The starting design was an 82-residue minibinder that laid three helices against a Knr4/Smi1-like domain-containing protein from Streptococcus. Every structure and outcome described here was computed, and none was measured.

Target sequence: MISKYTDEVFTKIEETYGIILPNEFKQVYCDLEQLPNGWYNWADFSRENTDCLKKQMEEVMGEITDEIDEIEWNDNWGECPNTIHEVHHFIKSKMKSSPALMPIVGHRYIACEPTAISPVFSIVGSEIIYYSASLTDF

Starting binder sequence: SLSINEKFNILIAILIILLEAVKEKAGEIGEEEAEKIIEEIKEDFYLRFYSLSQELKKDPNSTEEDFKETRKLILAFYLDLG

Here is the predicted structure of the unmutated complex.
């Protein structure tokens, strides 16, 4: 067996976590001979591992929300509302429509979109750094 | 001339316009074709944002304030992917 990340495994991941796996995730993971040190094992469907990954996916979004007052209004969103409640509501609505973030290692995430290129972000709270151009180059 | 962070913000504006335009045309071009175009736009902008982030890191005149603003703009970019 050349790789333990098969199409069946990818389907099970998507069903287990309710996400869309990026095409680049599938390309990279299907060619892995072994998981690099520290990388989360998305093919481990034990309850301990699935609970861990679900928690981390929820926590990254929760940490952004916990720092919602650190999120500055972007002029491209239109005129900034007059009340903090309206600003928070808009940002939370934006977050609901944003792709899920799945962790690769540590605090490095990719967006769950069916794209051929998946940039790697480093995320701590509301601070996002563009860590790598693609998962392949990571 | 435009600062690197001004270039980031212009790219965000263009991204929003392009994604909205494709979504508005989805009925004419078909949902599957619209989704493919959206993916291509996002992939192109991923490369453009990365290139600007590298340019900022390599510029000896970059300040901590420039990096702080860039982190805000990358969050805005993520929030505009939907």
């Amino acid at each position: 067996m050349i790789s333990k990340y098969t199409d069946e495994v990818f389907t099970k991941i998507e069903e287990t976590y309710g996400i869309i796996l990026p095409n680049e995730f599938k390309q990279v993971y299907c060619d892995l001979e072994q998981l690099p040190n520290g990388w989360y094992n998305w093919a481990d469907f034990s309850r301990e591992n699935t609970d861990c990954l679900k928690k981390q996916m929820e926590e990254v979004m929760g940490e952004i929300t916990d720092e919602i007052d650190e999120i500055e209004w972007n002029d491209n969103w239109g005129e900034c509302p007059n009340t903090i409640h309206e600003v928070h509501h808009f940002i939370k609505s934006k977050m609901k429509s944003s792709p899920a973030l799945m962790p690769i290692v540590g605090h490095r995430y990719i967006a769950c979109e069916p794209t051929a290129i998946s940039p790697v972000f480093s995320i701590v709270g509301s601070e996002i750094i563009y860590y790598s151009a693609s998962l392949t180059d990571f | 001339s435009l600062s690197i962070n001004e270039k980031f913000n212009i790219l965000i504006a263009i991204l929003i316009i392009l994604l909205e335009a494709v979504k508005e045309k989805a009925g004419e071009i078909g949902e599957e074709e619209a989704e493919k175009i959206i993916e291509e736009i996002k992939e192109d902008f991923y490369l453009r944002f990365y290139s600007l982030s590298q340019e900022l890191k390599k510029d000896p005149n970059s300040t901590e304030e420039d990096f702080k603003e860039t982190r805000k703009l990358i969050l805005a970019f993520y929030l505009d992917l939907g």

The binder's third helix supplied much of the hydrophobic contact, through Ile74, Leu75, Tyr78 and Leu79. Around them, its Arg71, Lys72 and Asp80 formed salt bridges with target Glu127, Glu72 and Lys94, respectively. The second helix ran along the target loop from Glu113 to Pro119 and set Phe49 and Tyr50 against target Tyr130. The first helix reached target Asn74 and Asn76. All swaps were made in the binder, with this design as the initial running best.

The first variant had tyrosine in place of both Ile12 and Lys72, and isoleucine in place of both Glu39 and Gly82. It scored below the start. Binder Tyr72 traded the salt bridge to target Glu72 for wider packing and a hydrogen bond to the backbone of target Glu70, while binder Tyr12 bonded to target Trp77. However, binder Asn9 lost hydrogen bonds to target Asn74 and Asn76, so the new contacts may not have repaid the old.

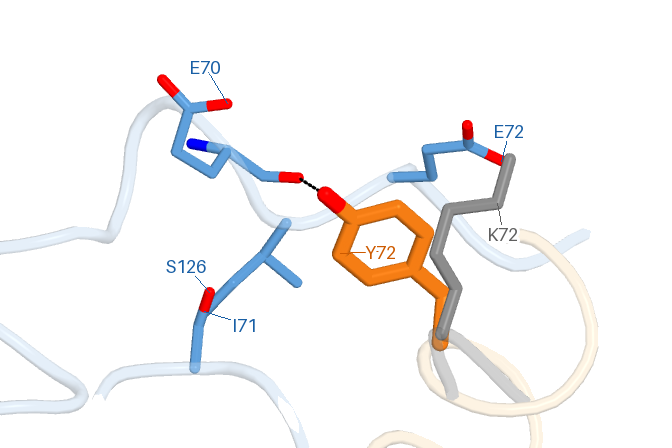
Tyrosine in place of binder Lys72 near target Glu70, Ile71 and Glu72, with the old side chain gray, the new one orange and target residues blue. Each close-up shows one of several predicted models, with close polar atoms joined by dashes; the text counts only contacts that most of the models share.

Methionine in place of Lys42, with phenylalanine in place of Tyr50, was predicted to diminish binding sharply. Binder Lys42 had paired with target Glu113, and binder Tyr50 had rested on target Tyr130, Ser132 and Ala133. The swaps removed a charge and a hydroxyl with little change in size, yet the binder could no longer be placed reliably. Either loss could have been responsible.

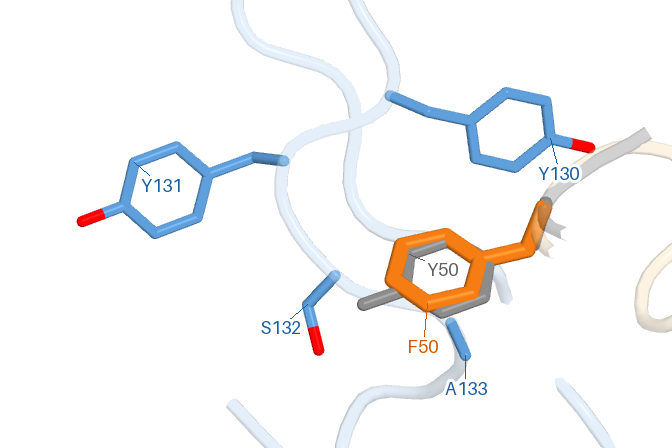
Phenylalanine in place of binder Tyr50, beside target Tyr130, Ser132 and Ala133.

With tyrosine in place of Lys42 and valine in place of Tyr78, predicted binding was far weaker. Binder Tyr78 had sat among target Met61, Ser98, Pro99 and Leu101, hydrogen-bonding to the proline's backbone. No dependable complex emerged, but valine was probably too short for that site, and tyrosine could not supply the charge facing target Glu113.

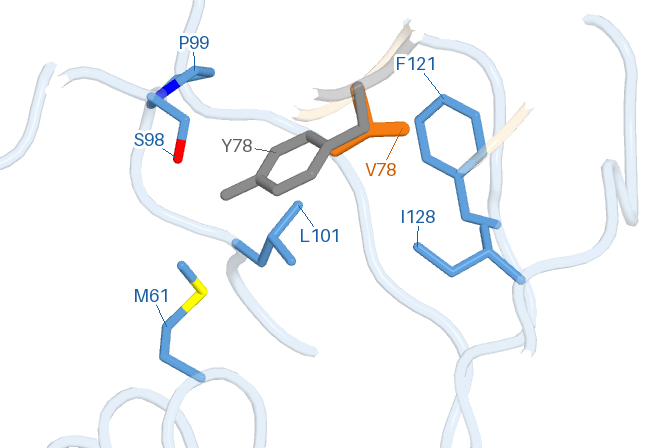
Valine in place of binder Tyr78, with target Met61, Pro99 and Leu101.

Arginine in place of Lys57 and lysine in place of Leu73 were predicted to impair binding. The original side chains had only grazed target Tyr130 and Asn74, and neither replacement made lasting contact. Target Asn74 also lost its contacts with binder Asn9 and Ala76, suggesting an indirect cost from changes at the rim.

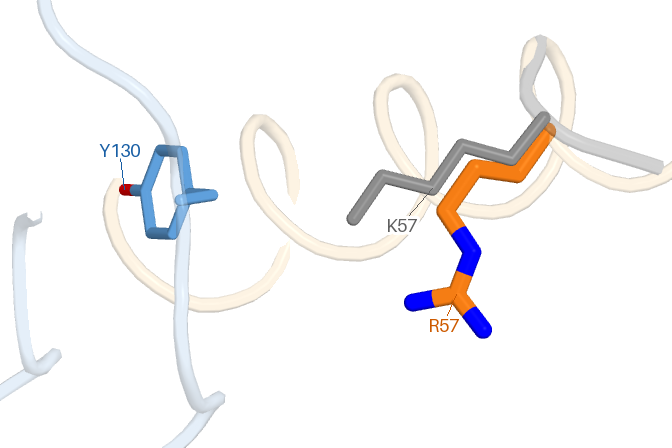
Arginine in place of binder Lys57, with target Tyr130.

A variant with tryptophan in place of Phe77 and threonine in place of Gly82 scored far below the running best. Binder Phe77 had brushed target Phe121 and Tyr130, and binder Gly82 had skimmed target Ser97 and Pro99. Both replacements added bulk, but such faint contacts did not explain why the binding mode became uncertain.

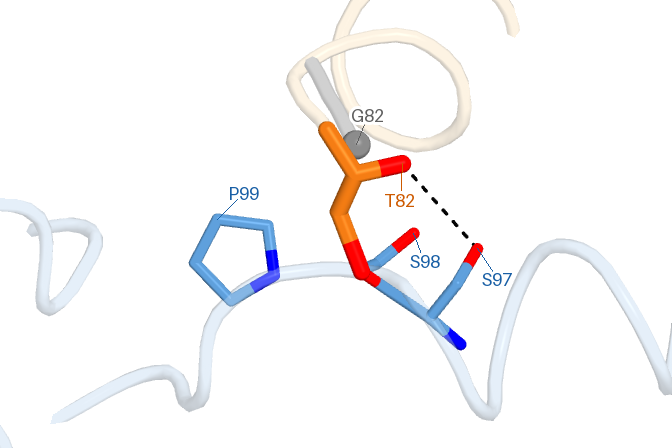
Threonine in place of binder Gly82, with target Ser97, Ser98 and Pro99.

Glutamine in place of Ile74, together with glutamate in place of Asp80, was predicted to destabilize the complex. Binder Glu80 preserved the bonds to target Trp77 and Lys94. Binder Gln74 gained a hydrogen bond to the backbone of target Tyr130 but gave up packing against target Phe121 and Ile129. Putting a polar amide on this hydrophobic patch seemed the likelier cost.

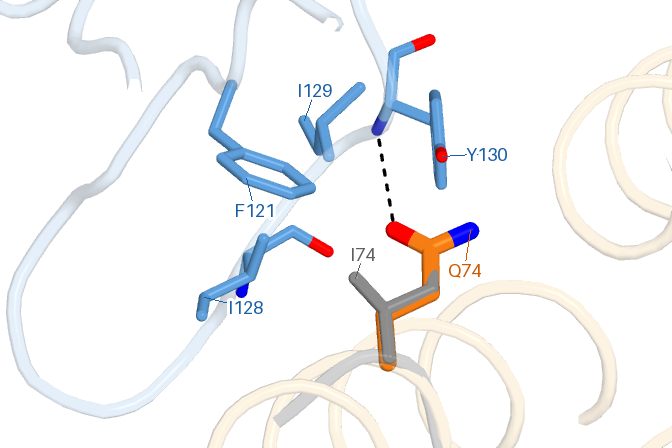
Glutamine in place of binder Ile74, with target Phe121, Ile128 and Tyr130.

The next variant carried glutamine in place of Asn9, methionine in place of Phe49, arginine in place of Ile74 and leucine in place of Phe77. Predicted binding was much weaker, with no clear docking arrangement. The swaps altered the hydrogen-bonding partner of target Asn74 and Asn76 and several neighbors of target Tyr130. Arginine's charge in the hydrophobic site of binder Ile74 was a plausible cause, though it was not tested alone.

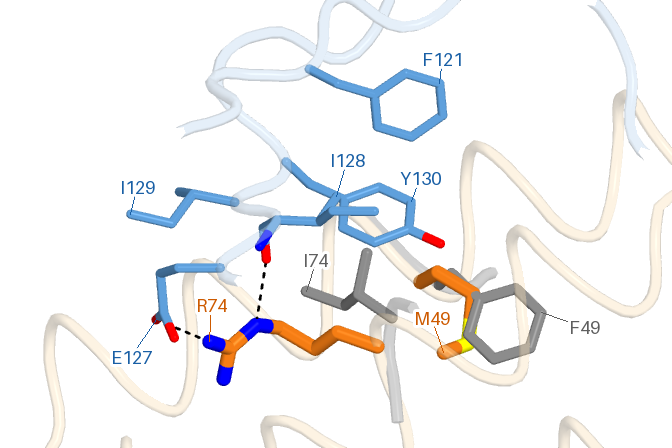
Arginine in place of binder Ile74 and methionine in place of binder Phe49, with target Phe121, Ile128 and Tyr130.

Aspartate in place of Glu43 and asparagine in place of Lys72 were predicted to boost binding. Binder Asp43 kept the contacts with target Thr115 and Ala116, and now also lay against target Ile117 and hydrogen-bonded to its backbone. The shorter acid may have positioned its carboxylate better for the loop's backbone amides. Binder Asn72 exchanged the salt bridge with target Glu72 for a hydrogen bond, and binder Lys42 and Tyr46 gained contact with target Thr115. Both swaps entered the running best.

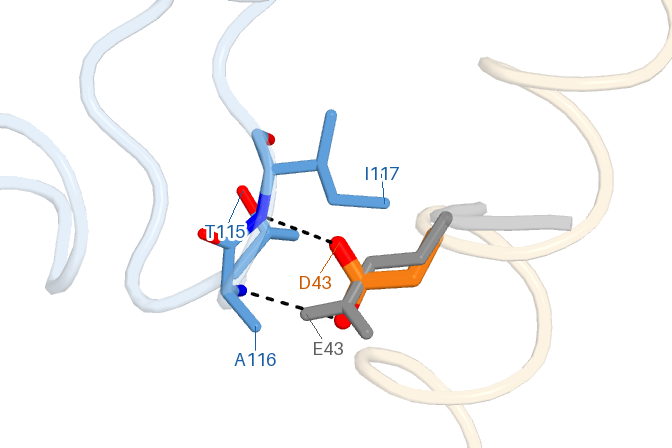
Aspartate in place of binder Glu43, beside target Thr115, Ala116 and Ile117.

Serine in place of Glu39, leucine in place of Tyr50, phenylalanine in place of Leu73 and proline in place of Leu79 together scored far below the new running best. Binder Leu79 had nestled against target Trp77, Lys94 and Met95, with its backbone bonded to target Ser98. Proline probably disturbed both this packing and the helix, while leucine removed a ring from beside target Tyr130. The modelled placement was too doubtful to confirm either effect.

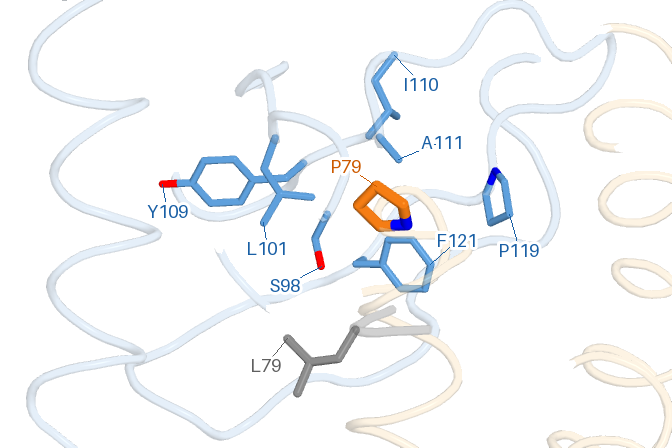
Proline in place of binder Leu79, with the variant overlaid on the earlier design's pose and target Ser98, Leu101 and Phe121 drawn.

Threonine in place of Tyr46, tryptophan in place of Phe49, lysine in place of Ala76 and leucine in place of Tyr78 were predicted to impair binding severely. The binder found no settled position. Its tyrosines had hydrogen-bonded to target Glu113 and Pro99, and its small Ala76 had fitted against target Asn74 and Trp77. Lost reach and new crowding could both have contributed.

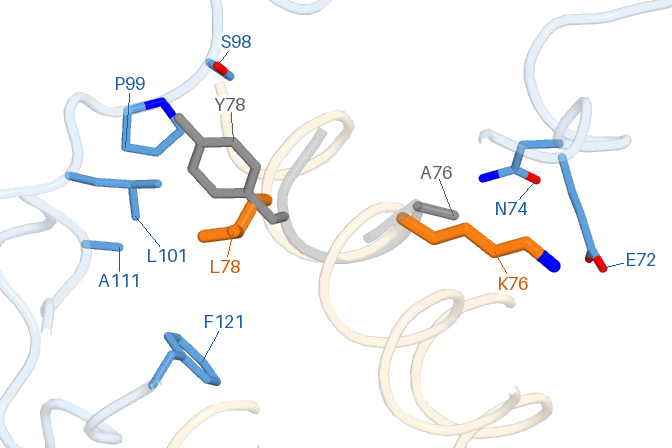
Leucine in place of binder Tyr78 and lysine in place of binder Ala76, with target Asn74, Pro99 and Leu101.

Predicted binding was far weaker with asparagine in place of Asp43 and phenylalanine in place of Ile74. A neutral amide may have held the backbone of target Ala116 and Ile117 less well than a carboxylate. A rigid ring may also have fitted poorly among target Phe121, Ile128 and Tyr130. Without a trustworthy structure, both readings remained tentative.

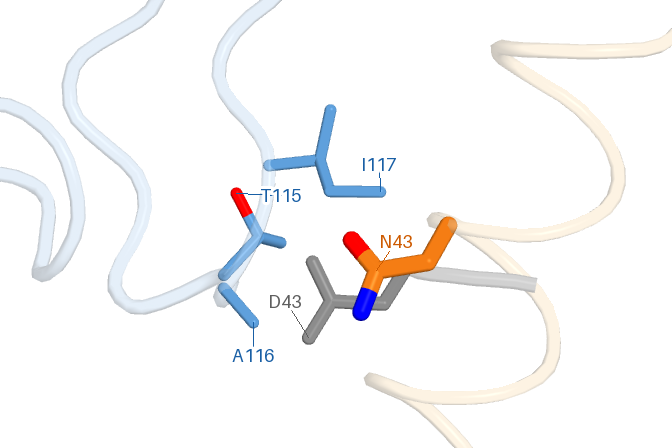
Asparagine in place of binder Asp43, beside target Thr115, Ala116 and Ile117.

Tyrosine in place of Leu47 and phenylalanine in place of Tyr78 were predicted to diminish binding. Binder Phe78 stayed against target Ser98, Pro99 and Leu101, but lost the hydrogen bond and the contact with target Met61. Meanwhile, target Ile117 lost its packing with binder positions 47 and 43. The ring alone apparently preserved much of the fit at position 78, although the hydroxyl's value could not be separated from the losses at the loop.

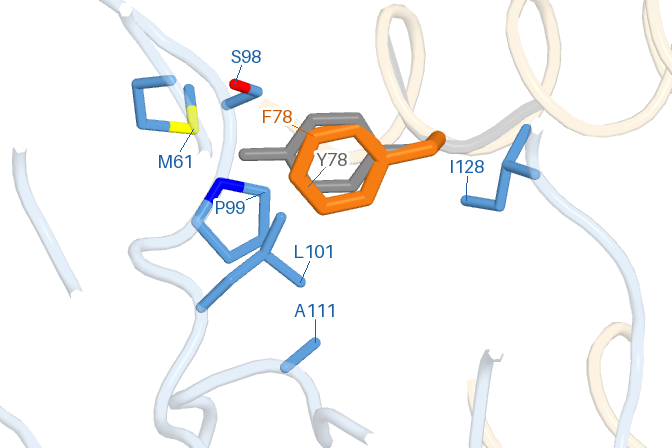
Phenylalanine in place of binder Tyr78, with target Met61, Pro99 and Leu101.

With phenylalanine in place of Ala76 and tyrosine in place of Leu79, the design scored far below the running best. Both original residues had leaned on target Trp77. Aromatic rings a helical turn apart may have overfilled that space, though the variant's orientation on the target was unresolved.

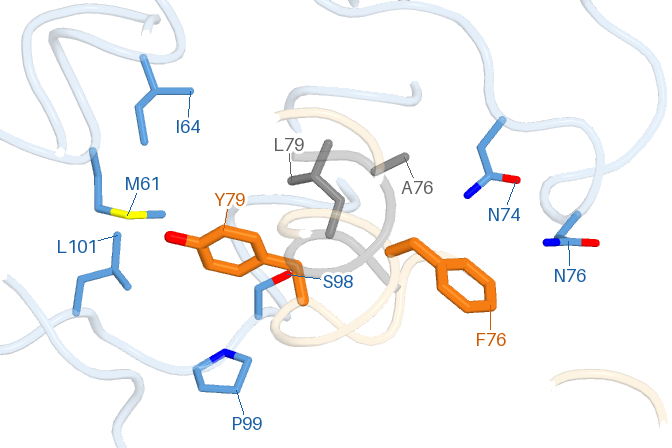
Tyrosine in place of binder Leu79 and phenylalanine in place of binder Ala76, with target Met61, Asn74, Asn76 and Ser98.

Glutamine in place of Ser53, paired with asparagine in place of Tyr78, was predicted to destabilize the complex greatly. No convincing interface formed. Binder Ser53 had hardly met target Tyr130, so suspicion fell mainly on the small, polar asparagine, a poor match for target Met61, Pro99 and Leu101.

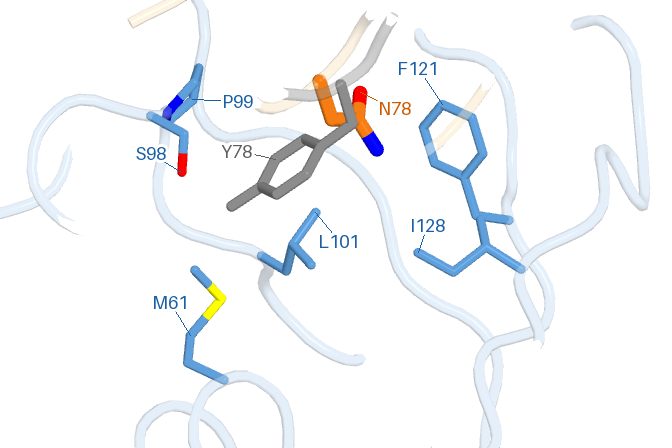
Asparagine in place of binder Tyr78, with target Met61, Pro99 and Leu101.

Another variant combined leucine in place of Asp43, histidine in place of Tyr46, asparagine in place of Phe49 and proline in place of Ile74. Its predicted binding was much weaker and its placement unreliable. Leucine's side chain could not hydrogen-bond to the target loop, both aromatic residues had given way to smaller polar ones, and proline risked kinking the third helix. Any of these might have sufficed.

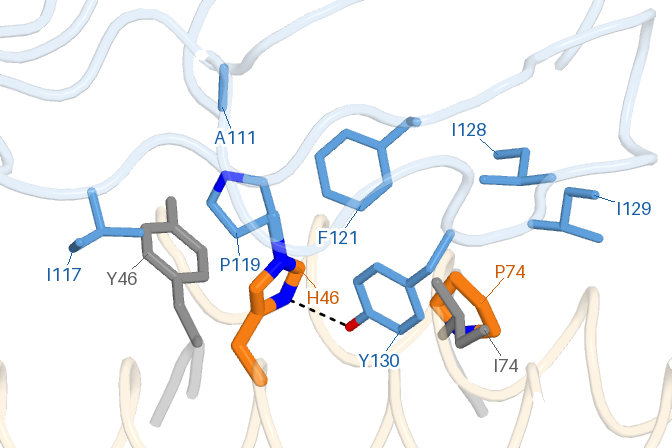
Histidine in place of binder Tyr46 and proline in place of binder Ile74, with target Pro119, Phe121 and Tyr130.

Glutamine in place of Lys42 and methionine in place of Tyr78 were predicted to diminish binding steeply. Binder Gln42 made only glancing contact, and target Glu113 lost both its salt bridge and its hydrogen bond from binder Tyr46. Binder Met78 kept target Leu101 but shifted from target Met61, Ser98 and Pro99 toward Ile123 and Ile128. Polar anchors on separate helices had gone together, which may explain the size of the drop.

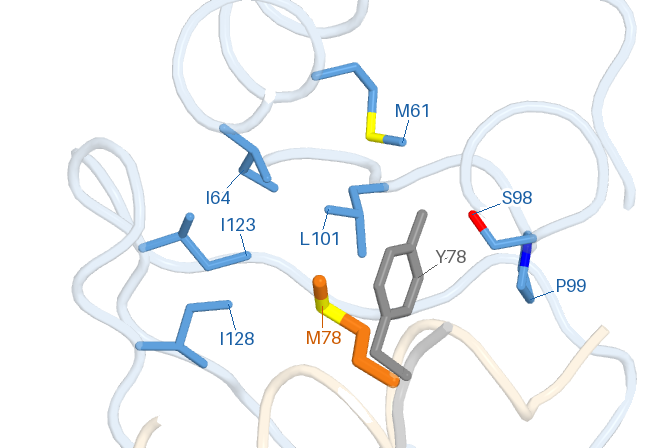
Methionine in place of binder Tyr78, with target Pro99, Leu101, Ile123 and Ile128.

Methionine in place of Phe49 and lysine in place of Asn72 were predicted to improve binding. Binder Met49 maintained the packing against target Tyr130 with a flexible hydrophobic chain, and binder Lys72 restored the salt bridge to target Glu72. Binder Arg71 gained packing and a backbone-to-backbone hydrogen bond with target Ile128. These gains seemingly outweighed reduced contact with target Asn76 and Trp77, and the approach of binder Glu69 to the like-charged target Glu72. This became the running best, with Asp43 retained.

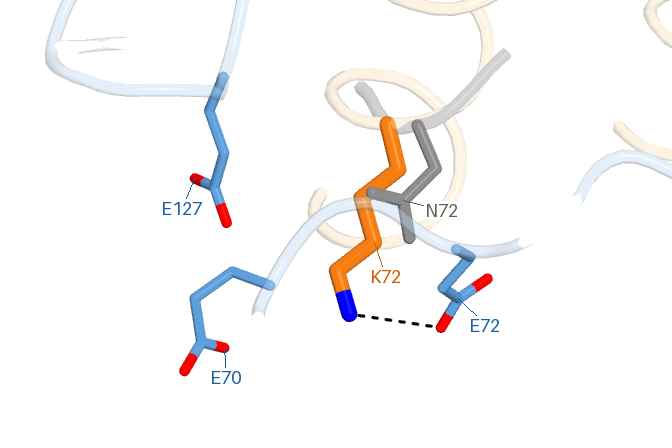
Lysine in place of binder Asn72, with target Glu70, Glu72 and Glu127.

With glutamate in place of both Ala13 and Lys72, serine in place of Glu39 and tryptophan in place of Tyr50, predicted binding was stronger. Binder Glu13 settled against target Asn76, which alanine had scarcely reached. Binder Ser39 hydrogen-bonded to the backbone of target Pro114, where glutamate had only packed, and binder Trp50 offered a broader ring to target Tyr130, Ser132 and Ala133. Binder Glu72, however, now faced the like charge of target Glu72, and binder Arg71 let go of target Ile128. The other swaps may have covered those costs, and all four were carried forward.

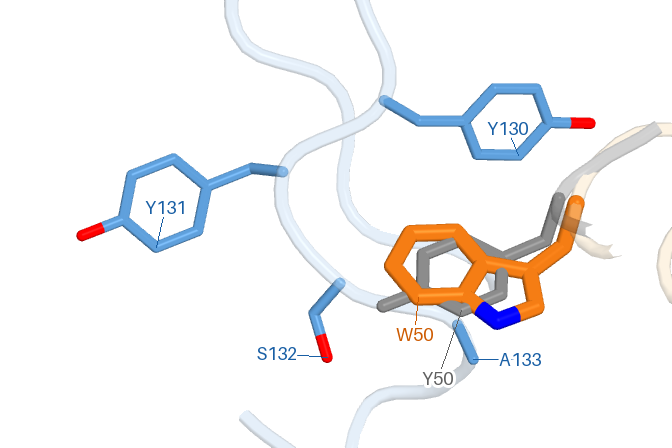
Tryptophan in place of binder Tyr50, beside target Tyr130, Ser132 and Ala133.

Phenylalanine in place of Tyr46, glutamine in place of binder Glu72, lysine in place of Leu75 and proline in place of Asp80 scored far below the running best. Binder Phe46 kept target Pro119 but lacked the hydroxyl that had bonded to target Glu113. Binder Lys75 bonded to the backbone of target Ser126 while leaving target Ile71, and binder Pro80 lost the hydrogen bond to target Trp77 and the salt bridge to target Lys94. Binder Gln72 relieved the charge repulsion and bonded to the target backbone, apparently too little to compensate.

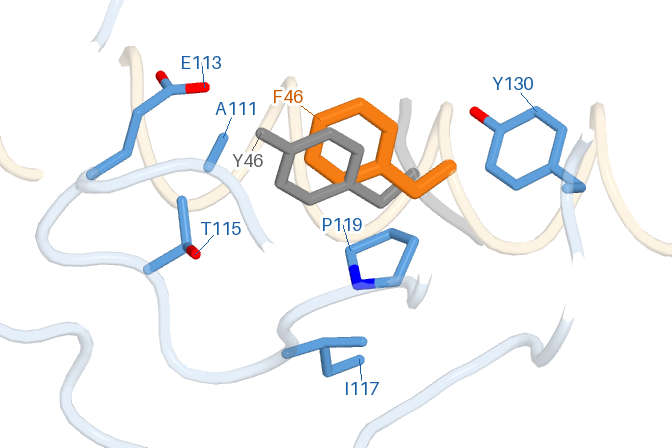
Phenylalanine in place of binder Tyr46, with target Glu113, Thr115 and Pro119.

The best design overall differed from the start by Glu13, Ser39, Asp43, Met49, Trp50 and Glu72. It scored far above the starting design, and its interface was predicted with confidence.

Final binder sequence: SLSINEKFNILIEILIILLEAVKEKAGEIGEEEAEKIISEIKDDFYLRMWSLSQELKKDPNSTEEDFKETRELILAFYLDLG

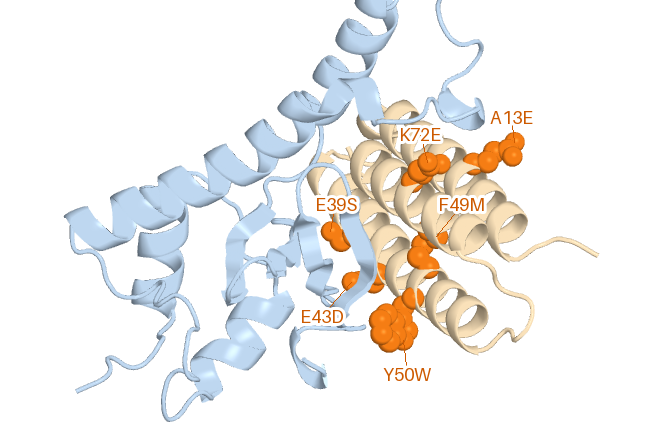
The whole final complex, with the target pale blue, the binder pale orange and side chains that differ from the start as orange spheres.

Because swaps came in groups, the preferences at single positions remained inferences. On the binder's third helix, the predictions favored aliphatic Ile74, Leu75 and Leu79 against target Phe121, Ile128 and Trp77, respectively, and a small residue at position 76. They also favored Tyr78, with its ring on target Leu101 and its hydroxyl at the backbone of target Pro99, and an acid at position 80 for target Trp77 and Lys94.

On the second helix, they favored Lys42 and Tyr46 to hold target Glu113, the short polar Ser39 and Asp43 to meet the target loop's backbone, and Leu47 against target Ile117. Methionine at binder position 49 and a large aromatic ring at 50 suited the surface around target Tyr130. On the first helix, Asn9 and Glu13 engaged target Asn76. Binder position 72 appeared tolerant, since improved variants carried neutral, positive and negative side chains there. The predictions disfavored variants that replaced binder Lys42, Tyr46, Ile74 or Tyr78, enlarged Ala76, or put proline in the third helix.